# Sequence variants of a minibinder against a SnoaL-like protein

The target is a SnoaL-like domain-containing protein from Actinomycetes.

Target sequence: MAGSPTALDVARTYFDALAAKDFGTVAGLFAEEIAWHQPGDHQFSGVRHGSDAVGQMLGGMMTVSEGTFALELTGPLMVNGALVAAPIHFSGKREGASMSQDGVDVLRIDGDRVAEVWLYSSEPAAEDAFWGAG

Starting binder sequence: HVESEAERRERIHAPIRASFRDFYEALADVDPDRLSESELRFLITIAKEAAPYTPGDPEFARELAAFIRELEEALRRK

Co-folded model of the target and the binder:
């Protein structure tokens, strides 16, 4: 058996899959007890545990953004031990509103899985306004 | 012209439905039995989020329902 992938390997696979909307690969990278931290004060804010809760969040973001939510890397993945910081840009549009901003995803990698994610948003008030309370 | 509630709903729903159709079509080659329990739960949850937006496309509604059933059967076999 080949050795385990590095934290960088796992993170790169994750962001490549996410950009391609390859949610099968994305799902395969989640640890069973994945914890997901969304900043701010909106309907998707807070901590979610498990793949089903994360899936519900992603599905909700698709519907609120009317299918336009997009996220892409804007620079190199930066590794510190099991943590990977990813500079990103994310955007969405819906009737009467749009959002387009930079941020950072921090991923904690455990073995070959993404175990924990923190989003850091450069314009959290704009993010709150875009996602709304639901 | 004043847009009706039904027209507004369809205008909003159509791009959402299209995005979920892209999600569904990207998974066309996936064998559900090769997916883990966690993978299946994630995909079932996203696929079910699409259901309210499918009435405007009956073929997709049928395809999505069948896809969800396949994933749920695979989950039960775990």
């Amino acid at each position: 058996m080949a050795g385990s992938p590095t934290a960088l390997d796992v993170a790169r696979t994750y962001f490549d899959a996410l950009a391609a909307k390859d949610f099968g690969t994305v799902a395969g990278l989640f640890a069973e007890e994945i914890a997901w931290h969304q900043p701010g004060d909106h309907q998707f804010s807070g901590v979610r545990h498990g793949s089903d809760a994360v899936g519900q969040m992603l599905g909700g973001m698709m519907t609120v953004s009317e299918g336009t939510f997009a996220l892409e890397l804007t620079g190199p993945l930066m590794v510190n031990g099991a943590l990977v910081a990813a500079p990103i840009h994310f955007s969405g549009k819906r009737e009467g509103a749009s959002m387009s901003q930079d941020g950072v995803d921090v991923l904690r990698i455990d073995g070959d899985r993404v175990a924990e994610v923190w989003l850091y948003s450069s314009e959290p008030a704009a993010e709150d306004a875009f996602w709304g309370a639901g | 012209h004043v847009e009706s509630e039904a027209e507004r709903r369809e205008r909003i729903h159509a791009p959402i439905r299209a995005s979920f159709r892209d999600f569904y079509e990207a998974l066309a080659d996936v064998d559900p039995d090769r997916l883990s329990e966690s993978e299946l739960r994630f995909l079932i949850t996203i696929a079910k989020e699409a259901a309210p937006y499918t009435p405007g496309d009956p073929e997709f509604a049928r395809e999505l329902a069948a896809f969800i059933r396949e994933l749920e059967e695979a989950l039960r076999r775990k």

All structures, and the effect of every substitution, are computed by a prediction model rather than measured.

## 1. I12N

The I12N mutant is predicted to bind worse than the starting sequence, which remains the parent. I12, in the binder's first helix, rests against target E66. A glutamate has a short hydrocarbon stem that an isoleucine can cover, and polar asparagine is probably less suited to this. The mutant cannot be placed on the target with confidence, so its own contacts are unknown.

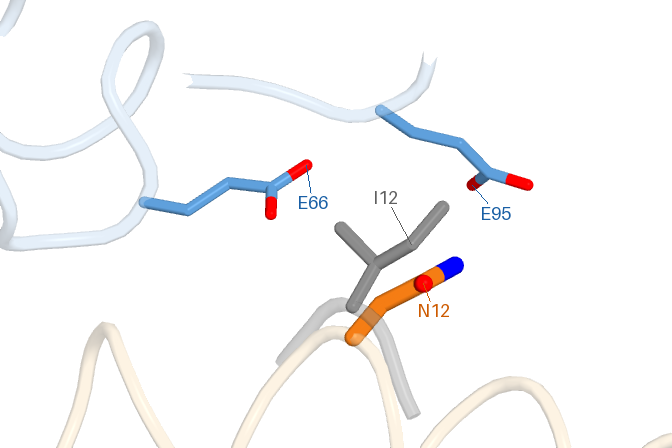
Binder substitution I12N near target E66 and E95, with the old side chain in gray, the new one in orange and target residues in blue. Dashes in these pictures mark polar contacts in a single prediction; the text counts only contacts that most of the models share.

## 2. I46N

Predicted binding is greatly reduced by I46N, and the substitution is dropped. In the parent sequence, I46 of helix 2 lies over target G55. Glycine has no side chain, so it leaves a flat patch of helix that a nonpolar residue can approach closely. No reliable arrangement emerges for the mutant, but burying an amide there without hydrogen-bond partners would likely be costly.

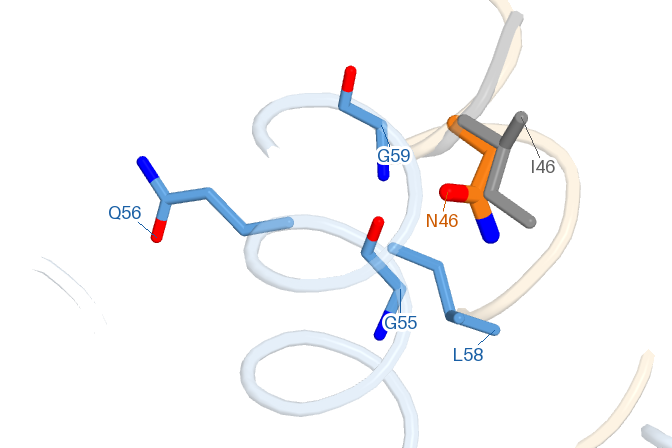
I46N overlaid on the parent's pose, with target G55, Q56, L58 and G59.

## 3. Y53N

With Y53N, the design is expected to be a much weaker binder, so the tyrosine stays. Binder Y53, further along helix 2, leans on target T63. Its broad ring offers a surface for the threonine to pack against, which the shorter asparagine presumably cannot supply. Where the new side chain would sit is uncertain.

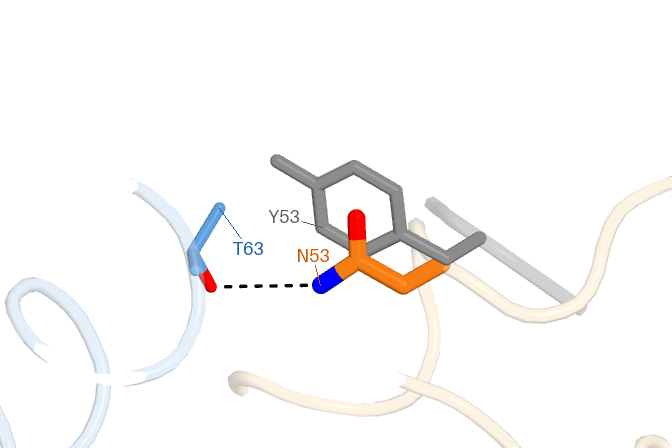
Binder substitution Y53N beside target T63.

## 4. L27Y

L27Y is predicted to diminish binding sharply and is not kept. L27, in binder helix 1, only grazes target G24, and the modelled mutant complex is too uncertain to show what tyrosine does instead. With so little contact to lose, a plausible cause is that the larger ring crowds either the target or the binder's own helices.

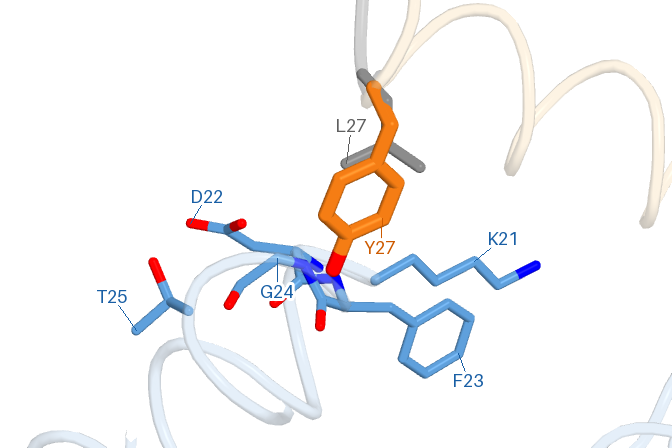
L27Y superimposed on the parent's pose, alongside target residues K21 through T25.

## 5. E49N

The E49N substitution reduces predicted binding, and the parent sequence is retained. E49 of binder helix 2 lies against target G59 and forms no salt bridge with the target. Asparagine is one carbon shorter and uncharged, so lost reach or lost charge could matter, as could its poorer fit to a helix. Without a dependable pose, these explanations cannot be separated.

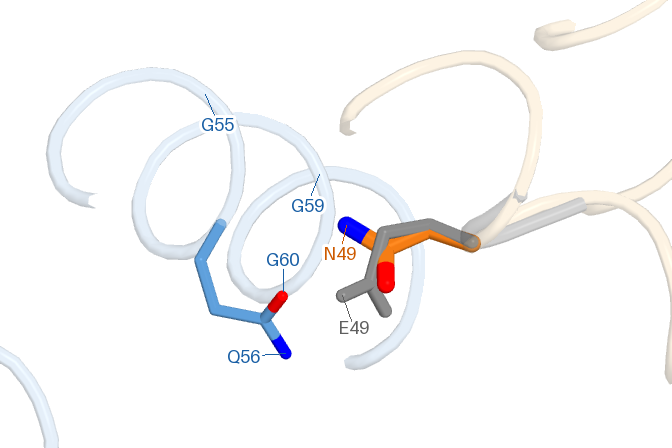
E49N with target G55, Q56, G59 and G60.

## 6. F23Y

The binder's F23Y mutant is predicted to bind worse and is set aside. Binder F23, in helix 1, meets a target phenylalanine that happens to share its number, F23. Tyrosine keeps the ring and adds only a hydroxyl, which suggests that this nonpolar contact is particular about shape or polarity. The hydroxyl's surroundings cannot be read reliably from the model.

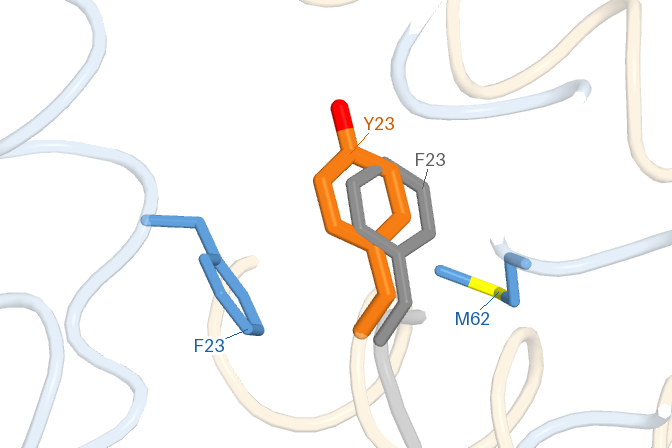
Binder substitution F23Y near target F23 and M62.

## 7. F42H

F42H is expected to make a weaker binder, so phenylalanine is retained. F42 of helix 2 has the broadest set of contacts in the parent sequence, nestling among target A27, F30, S51, V54, G55 and L58. This pocket is mostly hydrophobic. Although the mutant's placement is unresolved, the smaller and more polar histidine ring would probably fill the pocket less well.

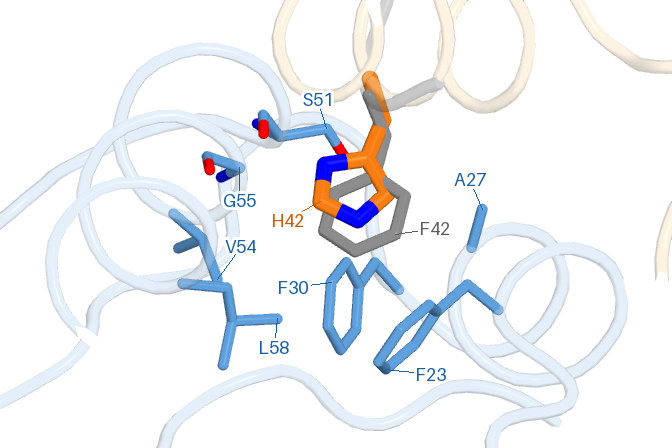
F42H laid onto the parent's pose, among target F23, A27, F30, S51, V54, G55 and L58.

## 8. I12P

Predicted binding is reduced with I12P, which is also discarded. The original isoleucine contacts target E66, while the proline mutant gives no trustworthy picture of the interface. Proline lacks a backbone amide hydrogen and may distort binder helix 1. Taken with I12N, the result suggests that this position prefers a nonpolar residue that is also comfortable in a helix.

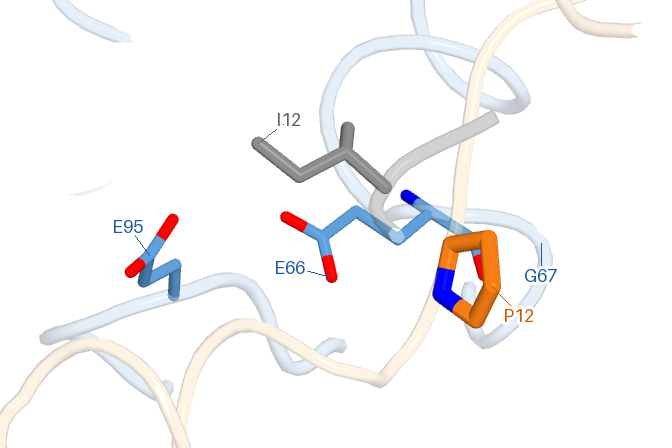
I12P overlaid on the parent's pose, with target E66, G67 and E95.

## 9. T45Y

The T45Y mutant is predicted to bind far worse, leaving the parent sequence as it is. T45 in binder helix 2 fits against target D52, G55 and Q56, where the two chains come close. A tyrosine may simply be too bulky for that gap, though the mutant is not positioned well enough to show a clash.

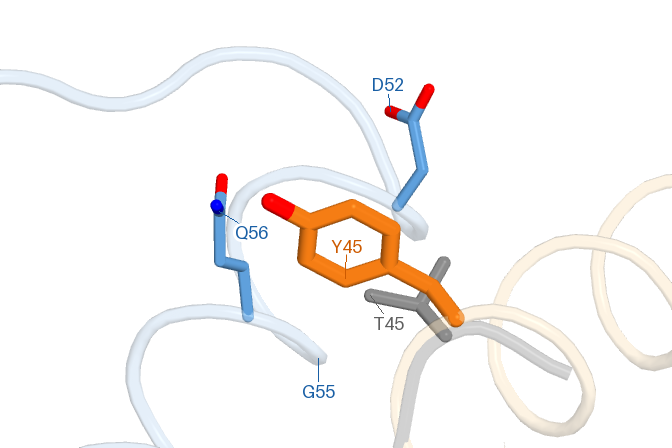
T45Y superimposed on the parent's pose, beside target D52, G55 and Q56.

## 10. A50Y

A50Y is predicted to boost binding, and this mutant becomes the parent sequence. The alanine in binder helix 2 makes no consistent contact with the target, whereas Y50 reaches target M62 and T63. The gain probably comes from laying an aromatic ring against the methionine side chain and the neighbouring threonine.

Other contacts shift too. Binder I46 now touches target F23, and binder E49 picks up target Q56. Binder F20 loses its contacts with target M62 and T63, so Y50 appears to take over that patch.

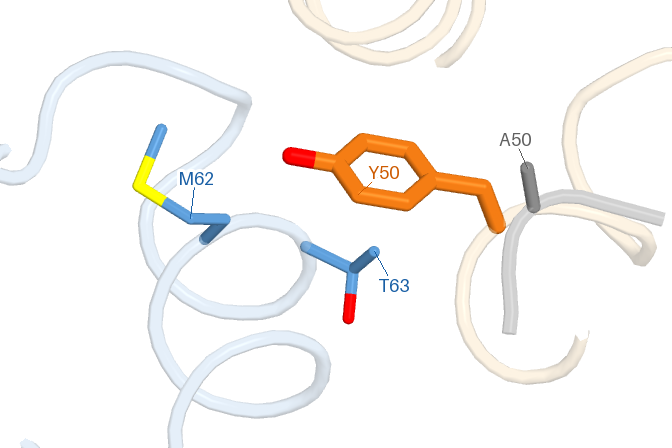
Binder substitution A50Y with target M62 and T63.

## 11. S19M

Adding S19M to the new parent sequence greatly reduces predicted binding, so serine stays. S19, in binder helix 1, now only brushes target M62 and G67. Methionine could in principle add nonpolar contact, but the mutant has no well-defined pose. One reading is that there is too little room here for a long side chain.

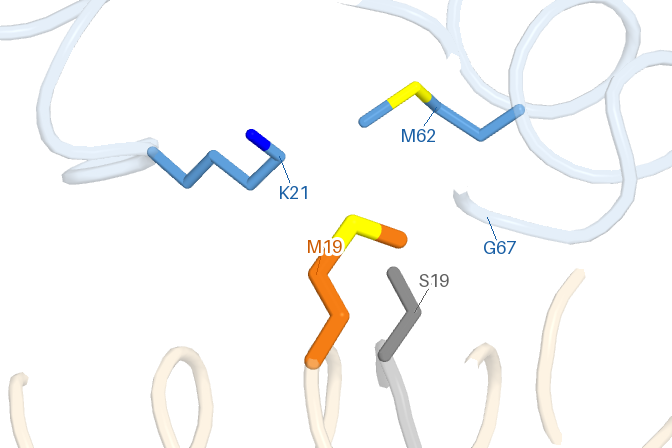
S19M near target K21, M62 and G67.

## 12. Y53K

The Y53K mutant is expected to be a far weaker binder and is not carried forward. Binder Y53 still covers target T63 in the parent sequence; the lysine's contacts cannot be assigned. Lysine has length, but it is flexible and charged. Since asparagine also fares badly, the flat aromatic surface is likely what matters.

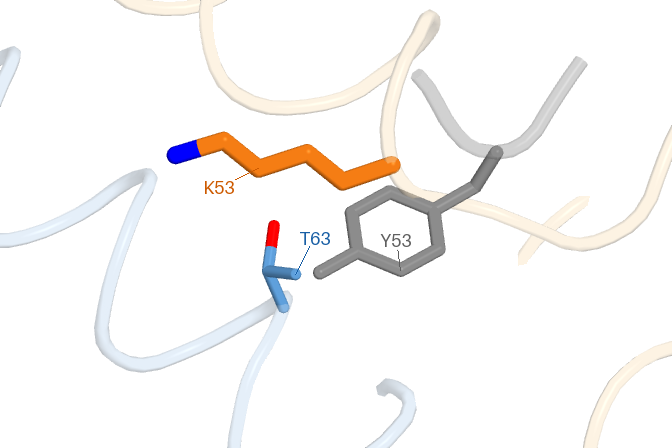
Binder substitution Y53K beside target T63.

## 13. E49V

E49V is predicted to diminish binding severely, and glutamate is kept. In this parent sequence, binder E49 spans target Q56 and G59. Valine is short and branches next to the backbone, so it may neither reach those residues nor sit well in helix 2. The model offers no firm placement with which to check this.

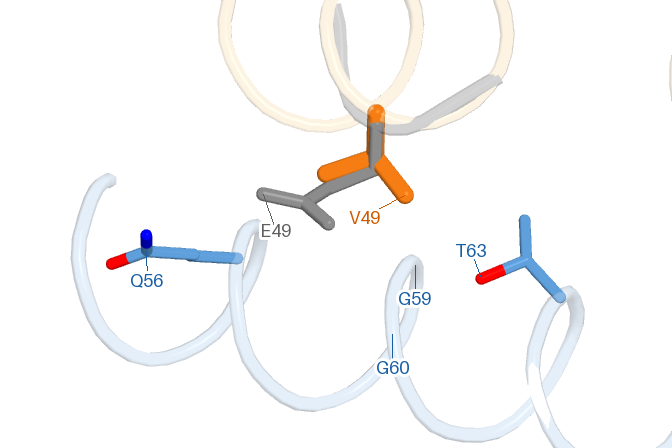
E49V laid onto the parent's pose, with target Q56, G59, G60 and T63.

## 14. F23L

With F23L, the binder is predicted to bind much worse, and the substitution is dropped. Leucine remains hydrophobic but removes the ring that meets target F23, and how the mutant would dock is unclear. As tyrosine is also unfavorable at this position, the contact seems to need both the size and the nonpolar character of phenylalanine.

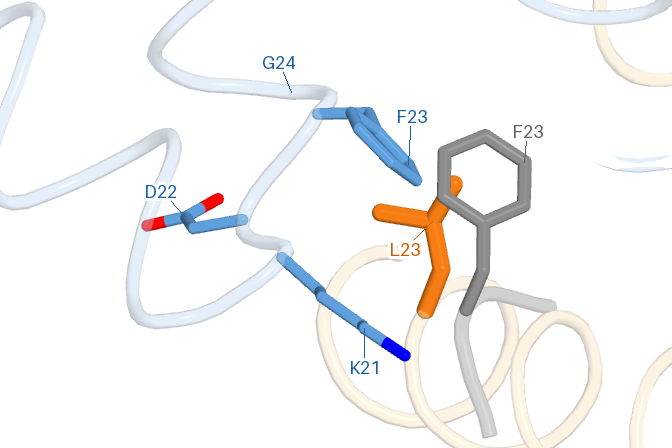
Binder substitution F23L alongside target K21, D22, F23 and G24.

## 15. L43E

Predicted binding falls steeply with L43E, so the parent sequence stands. L43 of binder helix 2 makes only light contact with target F23, and the mutant complex is too doubtful to interpret. Even so, glutamate would put a charge next to an aromatic patch, where shedding its water is probably costly. It might also disturb packing within the binder.

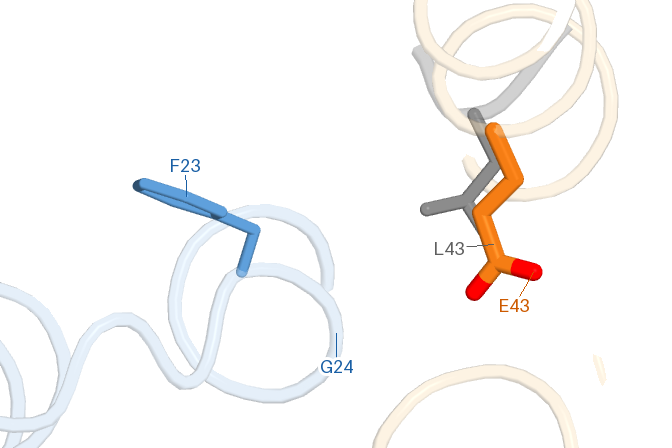
L43E near target F23 and G24.

## 16. E49Y

A much weaker binder is expected from E49Y, which is not adopted. Tyrosine replaces the glutamate lying along target Q56 and G59, and its own contacts are undetermined. Asparagine, valine and tyrosine all lose ground here, so short reach cannot be the whole explanation. Glutamate's slender shape, charge and suitability for a helix may each contribute.

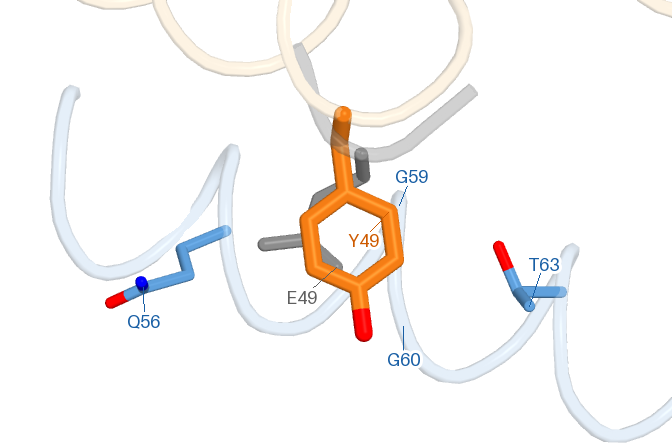
E49Y with target Q56, G59, G60 and T63.

## 17. A26R

The A26R mutant is predicted to bind far better and becomes the parent sequence, with A50Y retained. A26 in binder helix 1 has no persistent target contact. Arginine extends to a target loop and forms hydrogen bonds with the backbone of A20 and K21. Its long side chain ends in several hydrogen-bond donors that suit backbone carbonyls, which likely gives helix 1 an extra anchor.

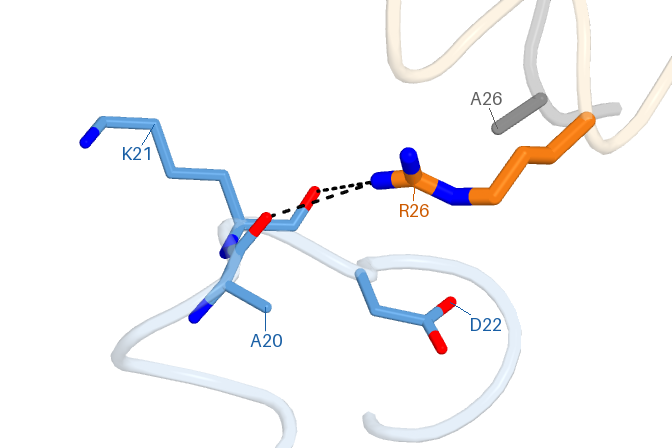
Binder substitution A26R beside target A20, K21 and D22.

## 18. E70R

Predicted binding is essentially unchanged by E70R, and the substitution is not carried forward. Position 70 lies in binder helix 3, where neither glutamate nor arginine makes steady contact with the target. That probably explains why reversing the charge matters so little. Elsewhere, binder L27 settles against target G24, with no evident benefit.

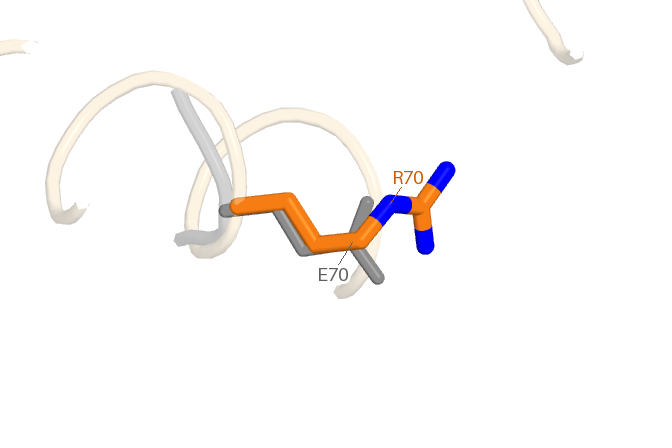
Binder substitution E70R, with no target residue near enough to be drawn.

## 19. F20A

F20A greatly improves predicted binding and is kept. F20, in binder helix 1, touches target M62 and T63 in the starting design but loses those contacts once Y50 is present. Neither it nor the new alanine engages the target consistently, so direct contacts do not explain the gain. Removing a bulky ring may relieve crowding around Y50, although F20A is not tested without that tyrosine.

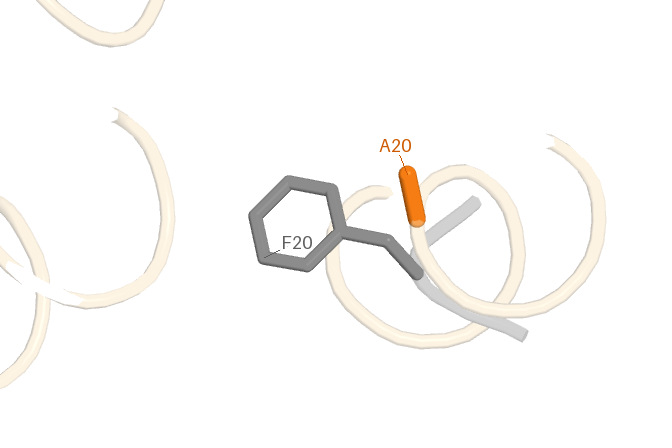
Binder substitution F20A, with no target residue within drawing range.

## Final design

The best design is A50Y+A26R+F20A. It is expected to be a much stronger binder than the starting sequence, and its interface is predicted with confidence.

Final binder sequence: HVESEAERRERIHAPIRASARDFYERLADVDPDRLSESELRFLITIAKEYAPYTPGDPEFARELAAFIRELEEALRRK

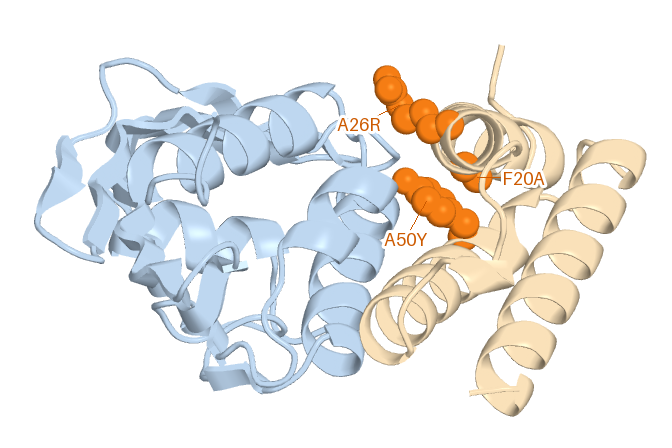
The whole final complex, with the target in pale blue, the binder in pale orange and the side chains that differ from the start as orange spheres.

## What this target wants from a binder

The predictions favor a largely hydrophobic face on binder helix 2. At its center, F42 fills the pocket lined by target F23, V26, A27, F30, S51, V54, G55 and L58. Nonpolar L43 and I46 adjoin it and both touch target F23, with I46 also covering target G55 and G59. Compact T45 and slender E49 lie along the same glycine-rich target helix. Aromatic rings are favored further on, with binder Y50 against target M62 and T63, and Y53 against T63.

On helix 1, the predictions favor phenylalanine at position 23 to meet target F23, and arginine at 26 to reach the target backbone, where the bond to A20 persists in the final design. Isoleucine is preferred at 12, against target E66, and small residues at 19 and, with Y50 and R26 present, at 20. The modelled interface also includes salt bridges from binder R8 and R11 to target E95, a hydrogen bond from binder S38 to target S51, and packing by binder I16 and E39, though no mutant tests their importance.

The predictions argue against polar or charged replacements at binder positions 12, 42, 43, 46 and 53, proline at 12, and added bulk at 19, 27 and 45. None of the replacements tried for binder E49 or F23 is tolerated, even the conservative ones. Light contact is a poor guide to spare room: the larger side chains that improve predicted binding replace alanines with no steady target contact and reach the target from there.